# Refining a minibinder against a bacterial plasmid stabilization protein

The target is a plasmid stabilization protein from bacteria. Its binding site lies mainly on β-strands, with contributions from loops and a helix, and mixes nonpolar side chains with charged ones.

Target sequence: MPKIKKIHYTPDFKKSYERLPKNTRKIVDRKDALFRENPFHPSLNTHKLKGPLKDLWSFYITISYRILFEFLNRNEVIFYDVGTHDIYK

Starting binder, 74 residues: NYPGMSAEEAGISLISEMRRSRDKAARELYREALKSLREVRRRGSGDIDEQLRPVVERFAREYREAKEAERAAQ

Computed backbone of the complex, before any changes:
Amino acid sequence: MPKIKKIHYTPDFKKSYERLPKNTRKIVDRKDALFRENPFHPSLNTHKLKGPLKDLWSFYITISYRILFEFLNRNEVIFYDVGTHDIYK
Amino acid sequence: NYPGMSAEEAGISLISEMRRSRDKAARELYREALKSLREVRRRGSGDIDEQLRPVVERFAREYREAKEAERAAQ
């Protein structure tokens, strides 16, 4: 699997990240590093979304928190948001 | 081009805004804009900001026009 070389963090993602509980931010940082190494690492449960959000992707930070993202190419992604299930709206 | 923001940064901000827009026409531009940004990246040559600038400027203009047209039709 190709490694991720560039993550583009949107303004919305940055705002949501800063509003996360401190411990959750630490987990995001660790999962971000793991995602860069292998975006399909089993512990992330990375998956393509369906329905209105088809073509978008998500992976889990914890059971409650996830990141919404999209691939620009094999090595670059856009992180749109982080948070609970409500980020899918 | 926005002062203090690269064409790449501006393009990402625009894509994010389009995706979340409540204006249907603006949301539909999101797919076209993203496709164009992917194509610039696929070619993979030269200065990426210089290649992105006209694409970002075009879609920024189209996005504003779509929002104005949607509001005028309300």

All structures and binding outcomes here are computational estimates, and none has been measured.

The binder meets the site with two helices. Helix 1 lies against target His8, Thr10, Asp12, Ile78 and Tyr80, while helix 2 reaches target Glu70, Phe71, Leu72 and Glu76. Every replacement is in the binder, and each variant is compared with the running best, initially the starting design.

## Glu8Thr and Ile15Phe

In helix 1, Glu8 rests against target His8, near the like charge of target Glu76, and Ile15 touches target Tyr80. The variant with Thr8 and Phe15 is predicted to bind far worse.

No reliable complex emerges, and the variant is discarded. Phenylalanine may be too bulky beside target Tyr80, or β-branched threonine may weaken the helix, but the effects cannot be separated.

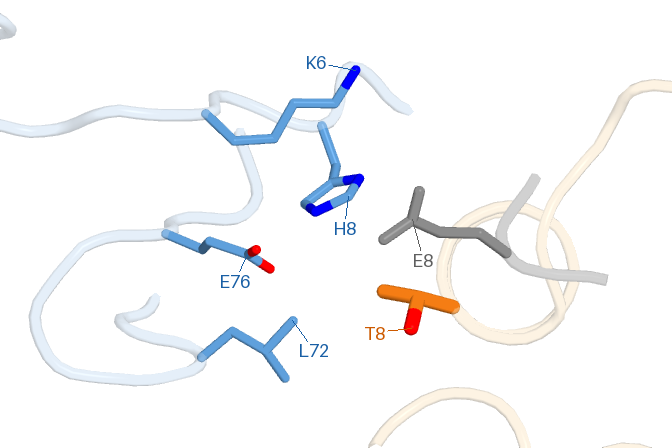
Glu8Thr, with the old side chain gray, the new one orange, and target Lys6, His8, Leu72 and Glu76 blue. Throughout, dashed lines are the polar contacts of just the one model drawn; only those that persist from model to model count as bonds in the text.

## Leu34Lys, Lys35Gln and Val40Ile

In helix 2, Leu34 lies against target Glu70, while Lys35 and Val40 make no lasting contact. For these replacements, the computed call is no appreciable difference, and the starting design stays.

Lys34 adds a salt bridge to target Glu70. Packing shifts elsewhere, with Ser16 gaining target Tyr80 as Ile15 loses it, so gains and losses may cancel.

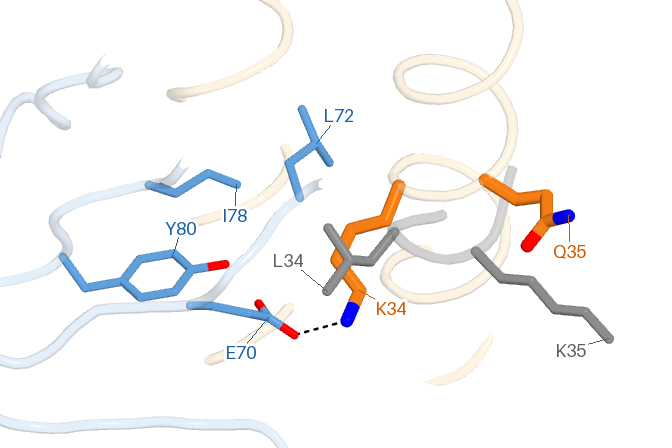
Leu34Lys and Lys35Gln, with target Glu70, Leu72, Ile78 and Tyr80.

## Arg20Lys, Val40Ile and Arg43Ser

Arg20 in helix 1 both packs against target Asp12 and forms a salt bridge with it. Val40 and Arg43 in helix 2 lie outside the interface. The thing to know about these replacements is that they leave the predicted interaction about the same, and the variant is not kept.

Lys20 preserves the salt bridge, and Arg41 gains a hydrogen bond to target His8, without evident net benefit.

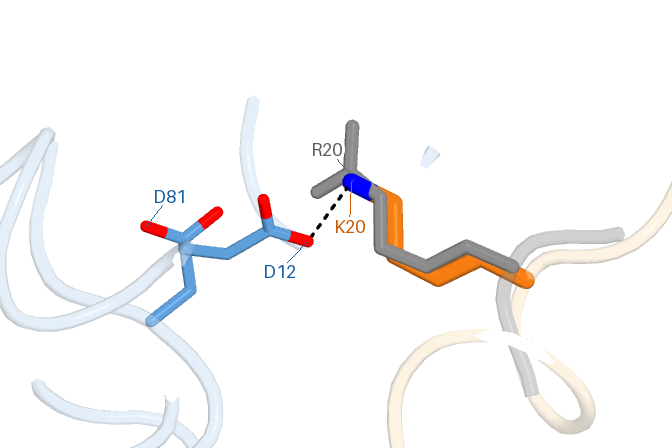
Arg20Lys, with target Asp12 and Asp81.

## Ile12Thr, Arg19Tyr and Arg38Asn

In helix 1, Ile12 nestles against target His8, Thr10 and Ile78, and Arg19 against target Tyr80. Arg38 in helix 2 forms a salt bridge with target Glu70, hydrogen-bonds to the target Phe71 backbone and touches target Leu72. Built from the running best, this variant is by far the weaker predicted binder and is dropped.

It cannot be placed dependably on the target. Disturbing both helices probably removes too much support, though no single replacement can be blamed.

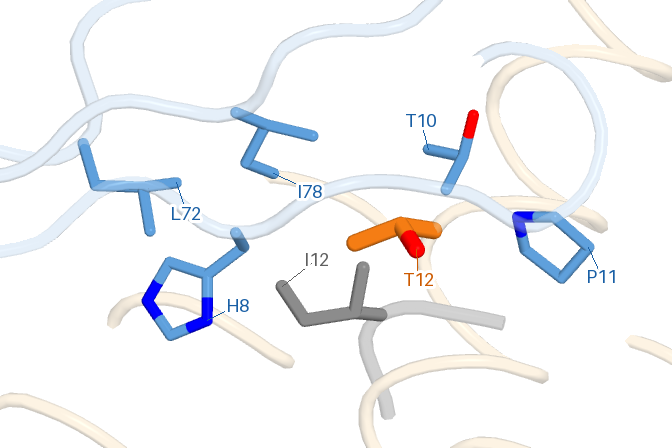
Ile12Thr, with target His8, Thr10, Pro11, Leu72 and Ile78.

## Arg41Val

Arg41 in helix 2 touches target Leu72 and forms a salt bridge with target Glu76. Set against the running best, the Arg41Val variant is expected to bind more weakly and is not retained.

Valine only grazes target Asn73 and Glu76. The likely problem is that a short, nonpolar side chain offers these polar neighbors neither charge nor hydrogen bonds.

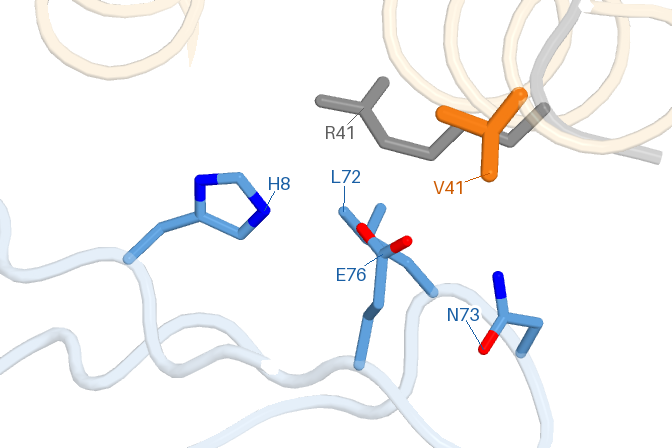
Arg41Val, with target His8, Leu72, Asn73 and Glu76.

## Arg20Lys

Arg20, the helix 1 partner of target Asp12, is now replaced alone. The Arg20Lys variant is predicted to bind better and becomes the running best.

Lysine keeps the salt bridge but gives up the packing. Its compact charged group may suit this spot, although the contacts do not explain the gain. The accompanying Val40Ile and Arg43Ser may have masked that benefit earlier.

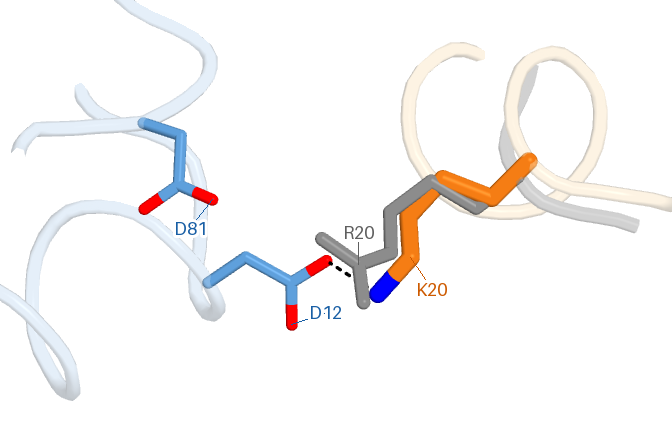
Arg20Lys, with target Asp12 and Asp81.

## Ser13Thr, Leu37Tyr and Arg41Ser

Ser13 in helix 1 touches target Pro11. In helix 2, Leu37 has no stable partner, while Arg41 meets target Leu72 and Glu76. The computed call is better binding, and all three replacements are carried forward.

Thr13 stays on target Pro11, Tyr37 reaches target Leu72, and Ser41 hydrogen-bonds to target Asn73 and Glu76. Elsewhere, Glu8 gains a salt bridge to target Lys6, Ser16 meets target Tyr80, and Arg19 meets target Leu56. Plausibly the tyrosine ring takes over arginine's packing while serine, unlike valine, satisfies the polar neighbors, but the credit belongs to the set.

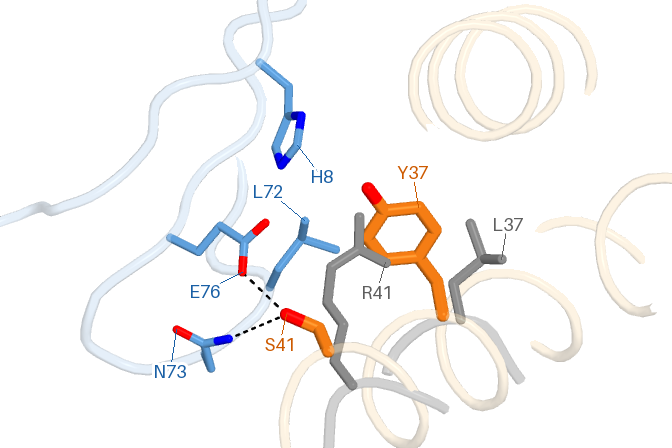
Arg41Ser and Leu37Tyr, with target His8, Leu72, Asn73 and Glu76.

## Pro3Glu, Arg22Asp and Glu28Arg

Pro3 and Arg22 occupy loops, and Glu28 sits in helix 2, all without sustained target contact. The point to note is that these replacements leave the modelled interaction essentially alone, so the running best stands.

The new residues also stay out of the interface, which may be why this combination is tolerated despite its charge reversals.

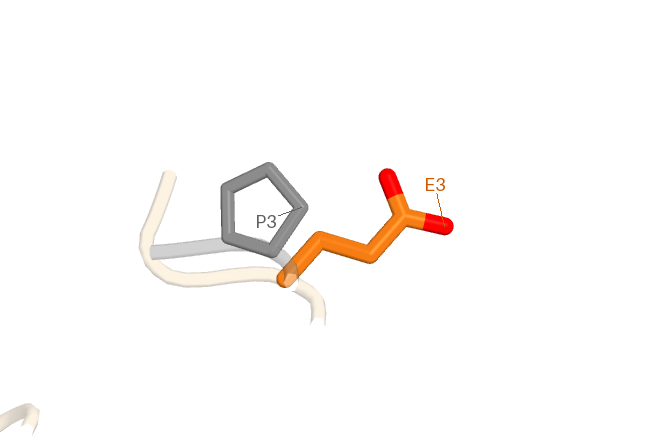
Pro3Glu, with no target residue close enough to draw.

## Glu17Asp, Asp23Val and Lys24Pro

Glu17 is in helix 1, Asp23 in the connecting loop and Lys24 at the start of helix 2. None consistently touches the target. Built from the running best, this variant is the stronger predicted binder and takes its place.

The new residues find no target partners, so contacts do not explain the gain. Proline often suits the first turn of a helix and might steady the fold, but its effect is not isolated.

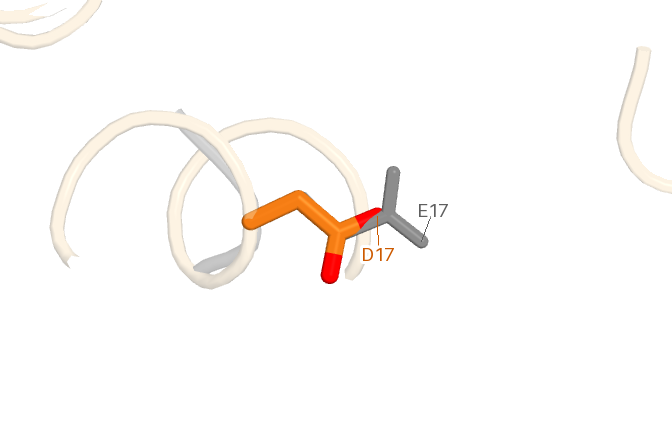
Glu17Asp, with no target residue close enough to draw.

## Ser16Ala, Arg19Lys and Lys20Arg

Along helix 1, Ser16 touches target Thr10 and Tyr80, Arg19 lies against target Leu56 and Tyr80, and Lys20 pairs with target Asp12. Compared with the running best, the variant is expected to bind far more weakly and is rejected.

No trustworthy binding arrangement appears, although each replacement is chemically conservative. Lys20Arg undoes an earlier gain, and lysine at 19 may pack less well than arginine, whose flat guanidinium group suits aromatic neighbors.

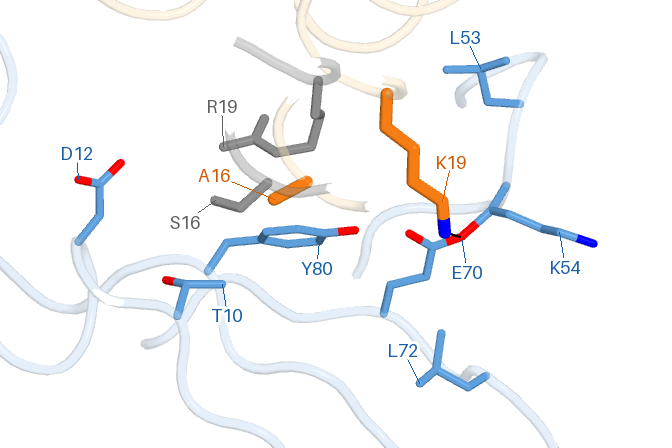
Arg19Lys and Ser16Ala, with target residues including Thr10, Asp12, Leu53 and Tyr80.

## Glu28Arg

Glu28 in helix 2, which has no regular target partner, is replaced on its own. The Glu28Arg variant is predicted to bind far worse and is set aside.

Its position on the target is uncertain, and direct contacts offer no explanation. The same replacement was tolerated alongside Pro3Glu and Arg22Asp, before Asp23 became valine. Its effect may therefore depend on the surrounding charges within the binder.

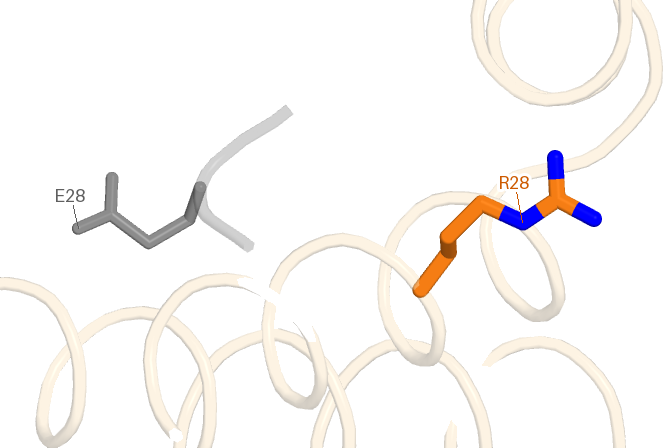
Glu28Arg laid onto the earlier design's pose, with no target residue close enough to draw.

## Ile12Ser

Ile12 in helix 1 fits against target His8, Thr10 and Ile78. For Ile12Ser, the computed call is far worse, and isoleucine stays.

No convincing complex forms in the model. This replacement isolates position 12, and the likely reading is that small, polar serine cannot cover the surface that isoleucine buries.

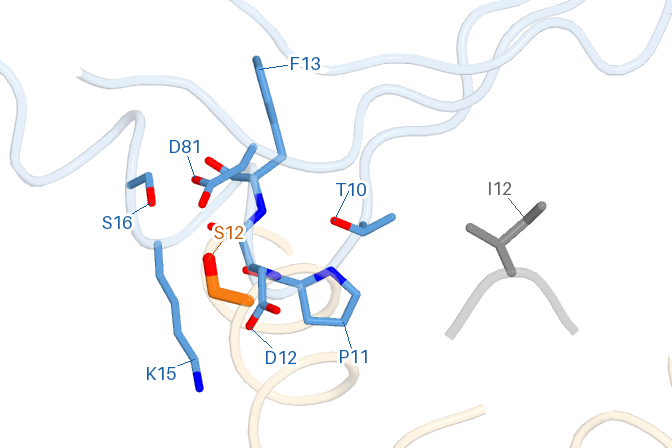
Ile12Ser laid onto the earlier design's pose, with target residues including Thr10, Pro11, Asp12 and Phe13.

## Arg19Tyr, Lys20His and Tyr37Val

Arg19 contacts target Leu56 and Tyr80, Lys20 pairs with target Asp12, and Tyr37 rests on target Leu72. The thing to know about these replacements is that they greatly weaken the predicted interaction, so none is kept.

The variant has no well-defined placement. Histidine, mostly uncharged at neutral pH, probably cannot sustain the salt bridge, and valine has less reach than tyrosine. Tyr19 may also contribute.

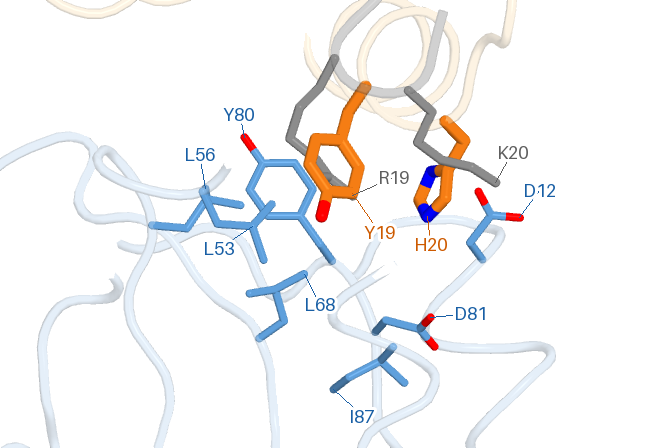
Arg19Tyr and Lys20His, with target residues including Asp12, Leu53, Leu56 and Tyr80.

## Pro3Glu and Tyr37Trp

Pro3 lies in a loop outside the interface, and Tyr37 in helix 2 touches target Leu72. Made from the running best, this variant is the stronger binder in the model, and both replacements are carried forward.

Trp37 keeps the contact with target Leu72, Glu3 finds no partner, and Ser16 loses target Tyr80. The larger indole ring may cover the leucine more fully, although a contribution from Glu3 cannot be excluded.

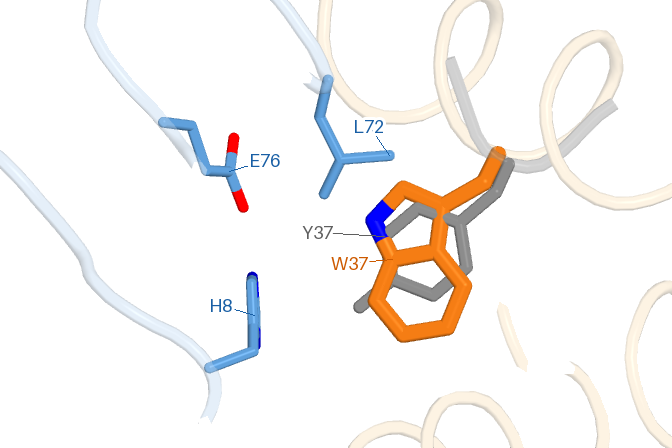
Tyr37Trp, with target His8, Leu72 and Glu76.

## Ile12Thr, Arg27Leu and Trp37Thr

Ile12 meets target His8, Thr10 and Ile78, Trp37 covers target Leu72, and Arg27 in helix 2 has no lasting contact. Against the running best, the variant is predicted to bind far more weakly and is discarded.

No reliable complex is found. Threonine shrinks a nonpolar contact residue on each helix, a probable cost that agrees with the Ile12Ser result.

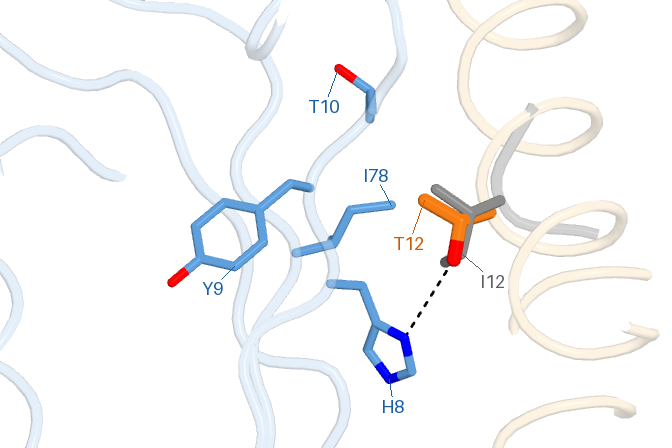
Ile12Thr, with target His8, Tyr9, Thr10 and Ile78.

## Tyr30Asn, Leu34Ile and Arg38Val

In helix 2, Tyr30 hydrogen-bonds to target Glu70, and Leu34 brushes target Glu70, Leu72 and Ile78. Arg38 pairs with target Glu70, hydrogen-bonds to the target backbone at Phe71 and Leu72, and packs against that leucine. The variant is predicted to bind far worse and is dropped.

Asn30 loses contact, and Val38 only skims target Leu72. Ile34 settles against that leucine, Ile15 gains target Ile78, and Trp37 gains target His8 and Glu76. These additions apparently cannot repay the lost polar bonds to target Glu70 and the adjoining backbone.

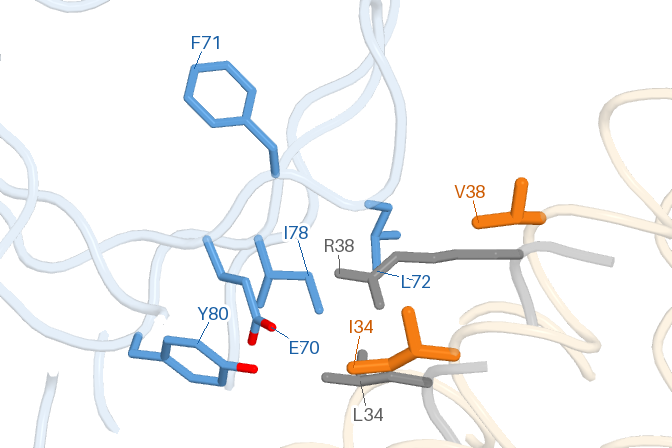
Arg38Val and Leu34Ile, with target Glu70, Phe71, Leu72, Ile78 and Tyr80.

## Ile12Met, Arg19Ala and Arg38Ala

Ile12 touches target His8, Thr10 and Ile78, Arg19 touches target Leu56 and Tyr80, and Arg38 engages target Glu70 through Leu72. The computed call is far worse, leaving the running best unchanged.

Met12 keeps isoleucine's partners and adds target Tyr9, but Ala19 retains only target Leu56 and Ala38 only packing with target Leu72. Glu8 and Thr13 also lose their contacts. Truncating the arginines is a plausible cause, though methionine may also shift helix 1.

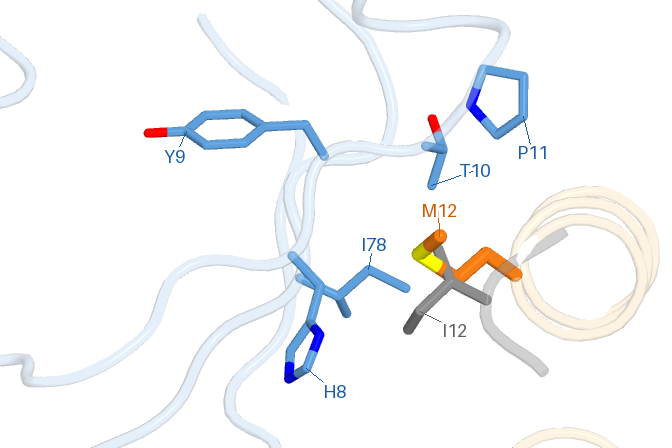
Ile12Met, with target His8, Tyr9, Thr10, Pro11 and Ile78.

## Ile12Asn, Ile15Trp and Arg38Ile

Ile12 sits on target His8, Thr10 and Ile78, Ile15 sits on target Tyr80, and Arg38 bonds to target Glu70 and the nearby backbone. The point to note is that these replacements sharply weaken the predicted interaction, and they are not adopted.

The model yields no dependable arrangement. Polar asparagine at a packing position, bulky tryptophan at 15 and the loss of arginine's bonds could each contribute.

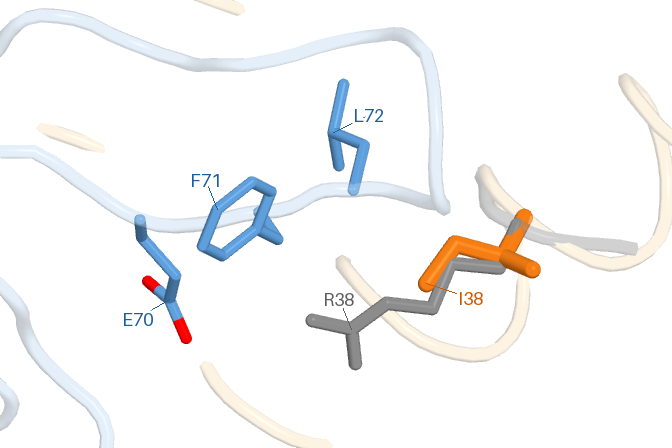
Arg38Ile laid onto the earlier design's pose, with target Glu70, Phe71 and Leu72.

## The overall best design

The best design carries Pro3Glu, Ser13Thr, Glu17Asp, Arg20Lys, Asp23Val, Lys24Pro, Leu37Trp and Arg41Ser. It is predicted to bind far better than the start, and its interface is modelled with confidence.

Final sequence: NYEGMSAEEAGITLISDMRKSRVPAARELYREALKSWREVSRRGSGDIDEQLRPVVERFAREYREAKEAERAAQ

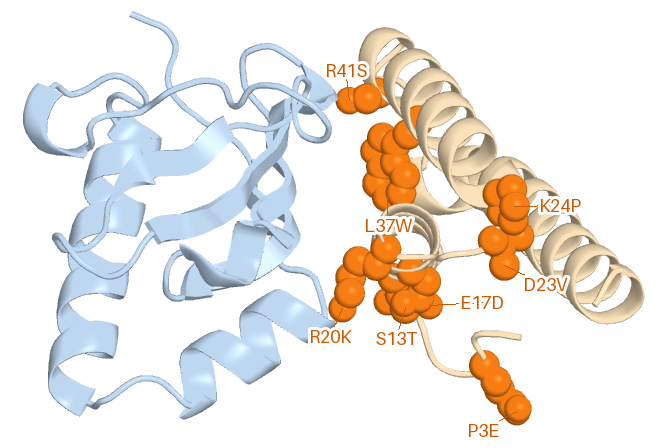
The whole final complex, with the target pale blue, the binder pale orange and side chains that differ from the start as orange spheres.

## What this target wants from a binder

On helix 1, the predictions favor a substantial nonpolar side chain at position 12, against target His8, Thr10 and Ile78, and lysine over arginine at 20, opposite target Asp12. Single replacements support both preferences. With less direct evidence, they favor keeping Ile15 and Arg19 against target Tyr80, Glu8 beside target Lys6, and Thr13 on target Pro11.

On helix 2, they favor Tyr30 and Arg38 as polar partners for target Glu70, with the arginine also bonding to the target backbone, and a large aromatic residue at 37 over target Leu72. These preferences come from combined replacements. Position 41 appears to need a polar side chain that can engage target Glu76.

The predictions argue against small polar residues at 12 and valine at 41. Variants that put an aromatic ring at 15 or replace Arg19 or Arg38 also fare much worse, though always alongside other changes. Positions outside the interface deserve care too: the predictions favor Asp17, Val23 and Pro24 as a set, and in that setting they strongly disfavor arginine at 28.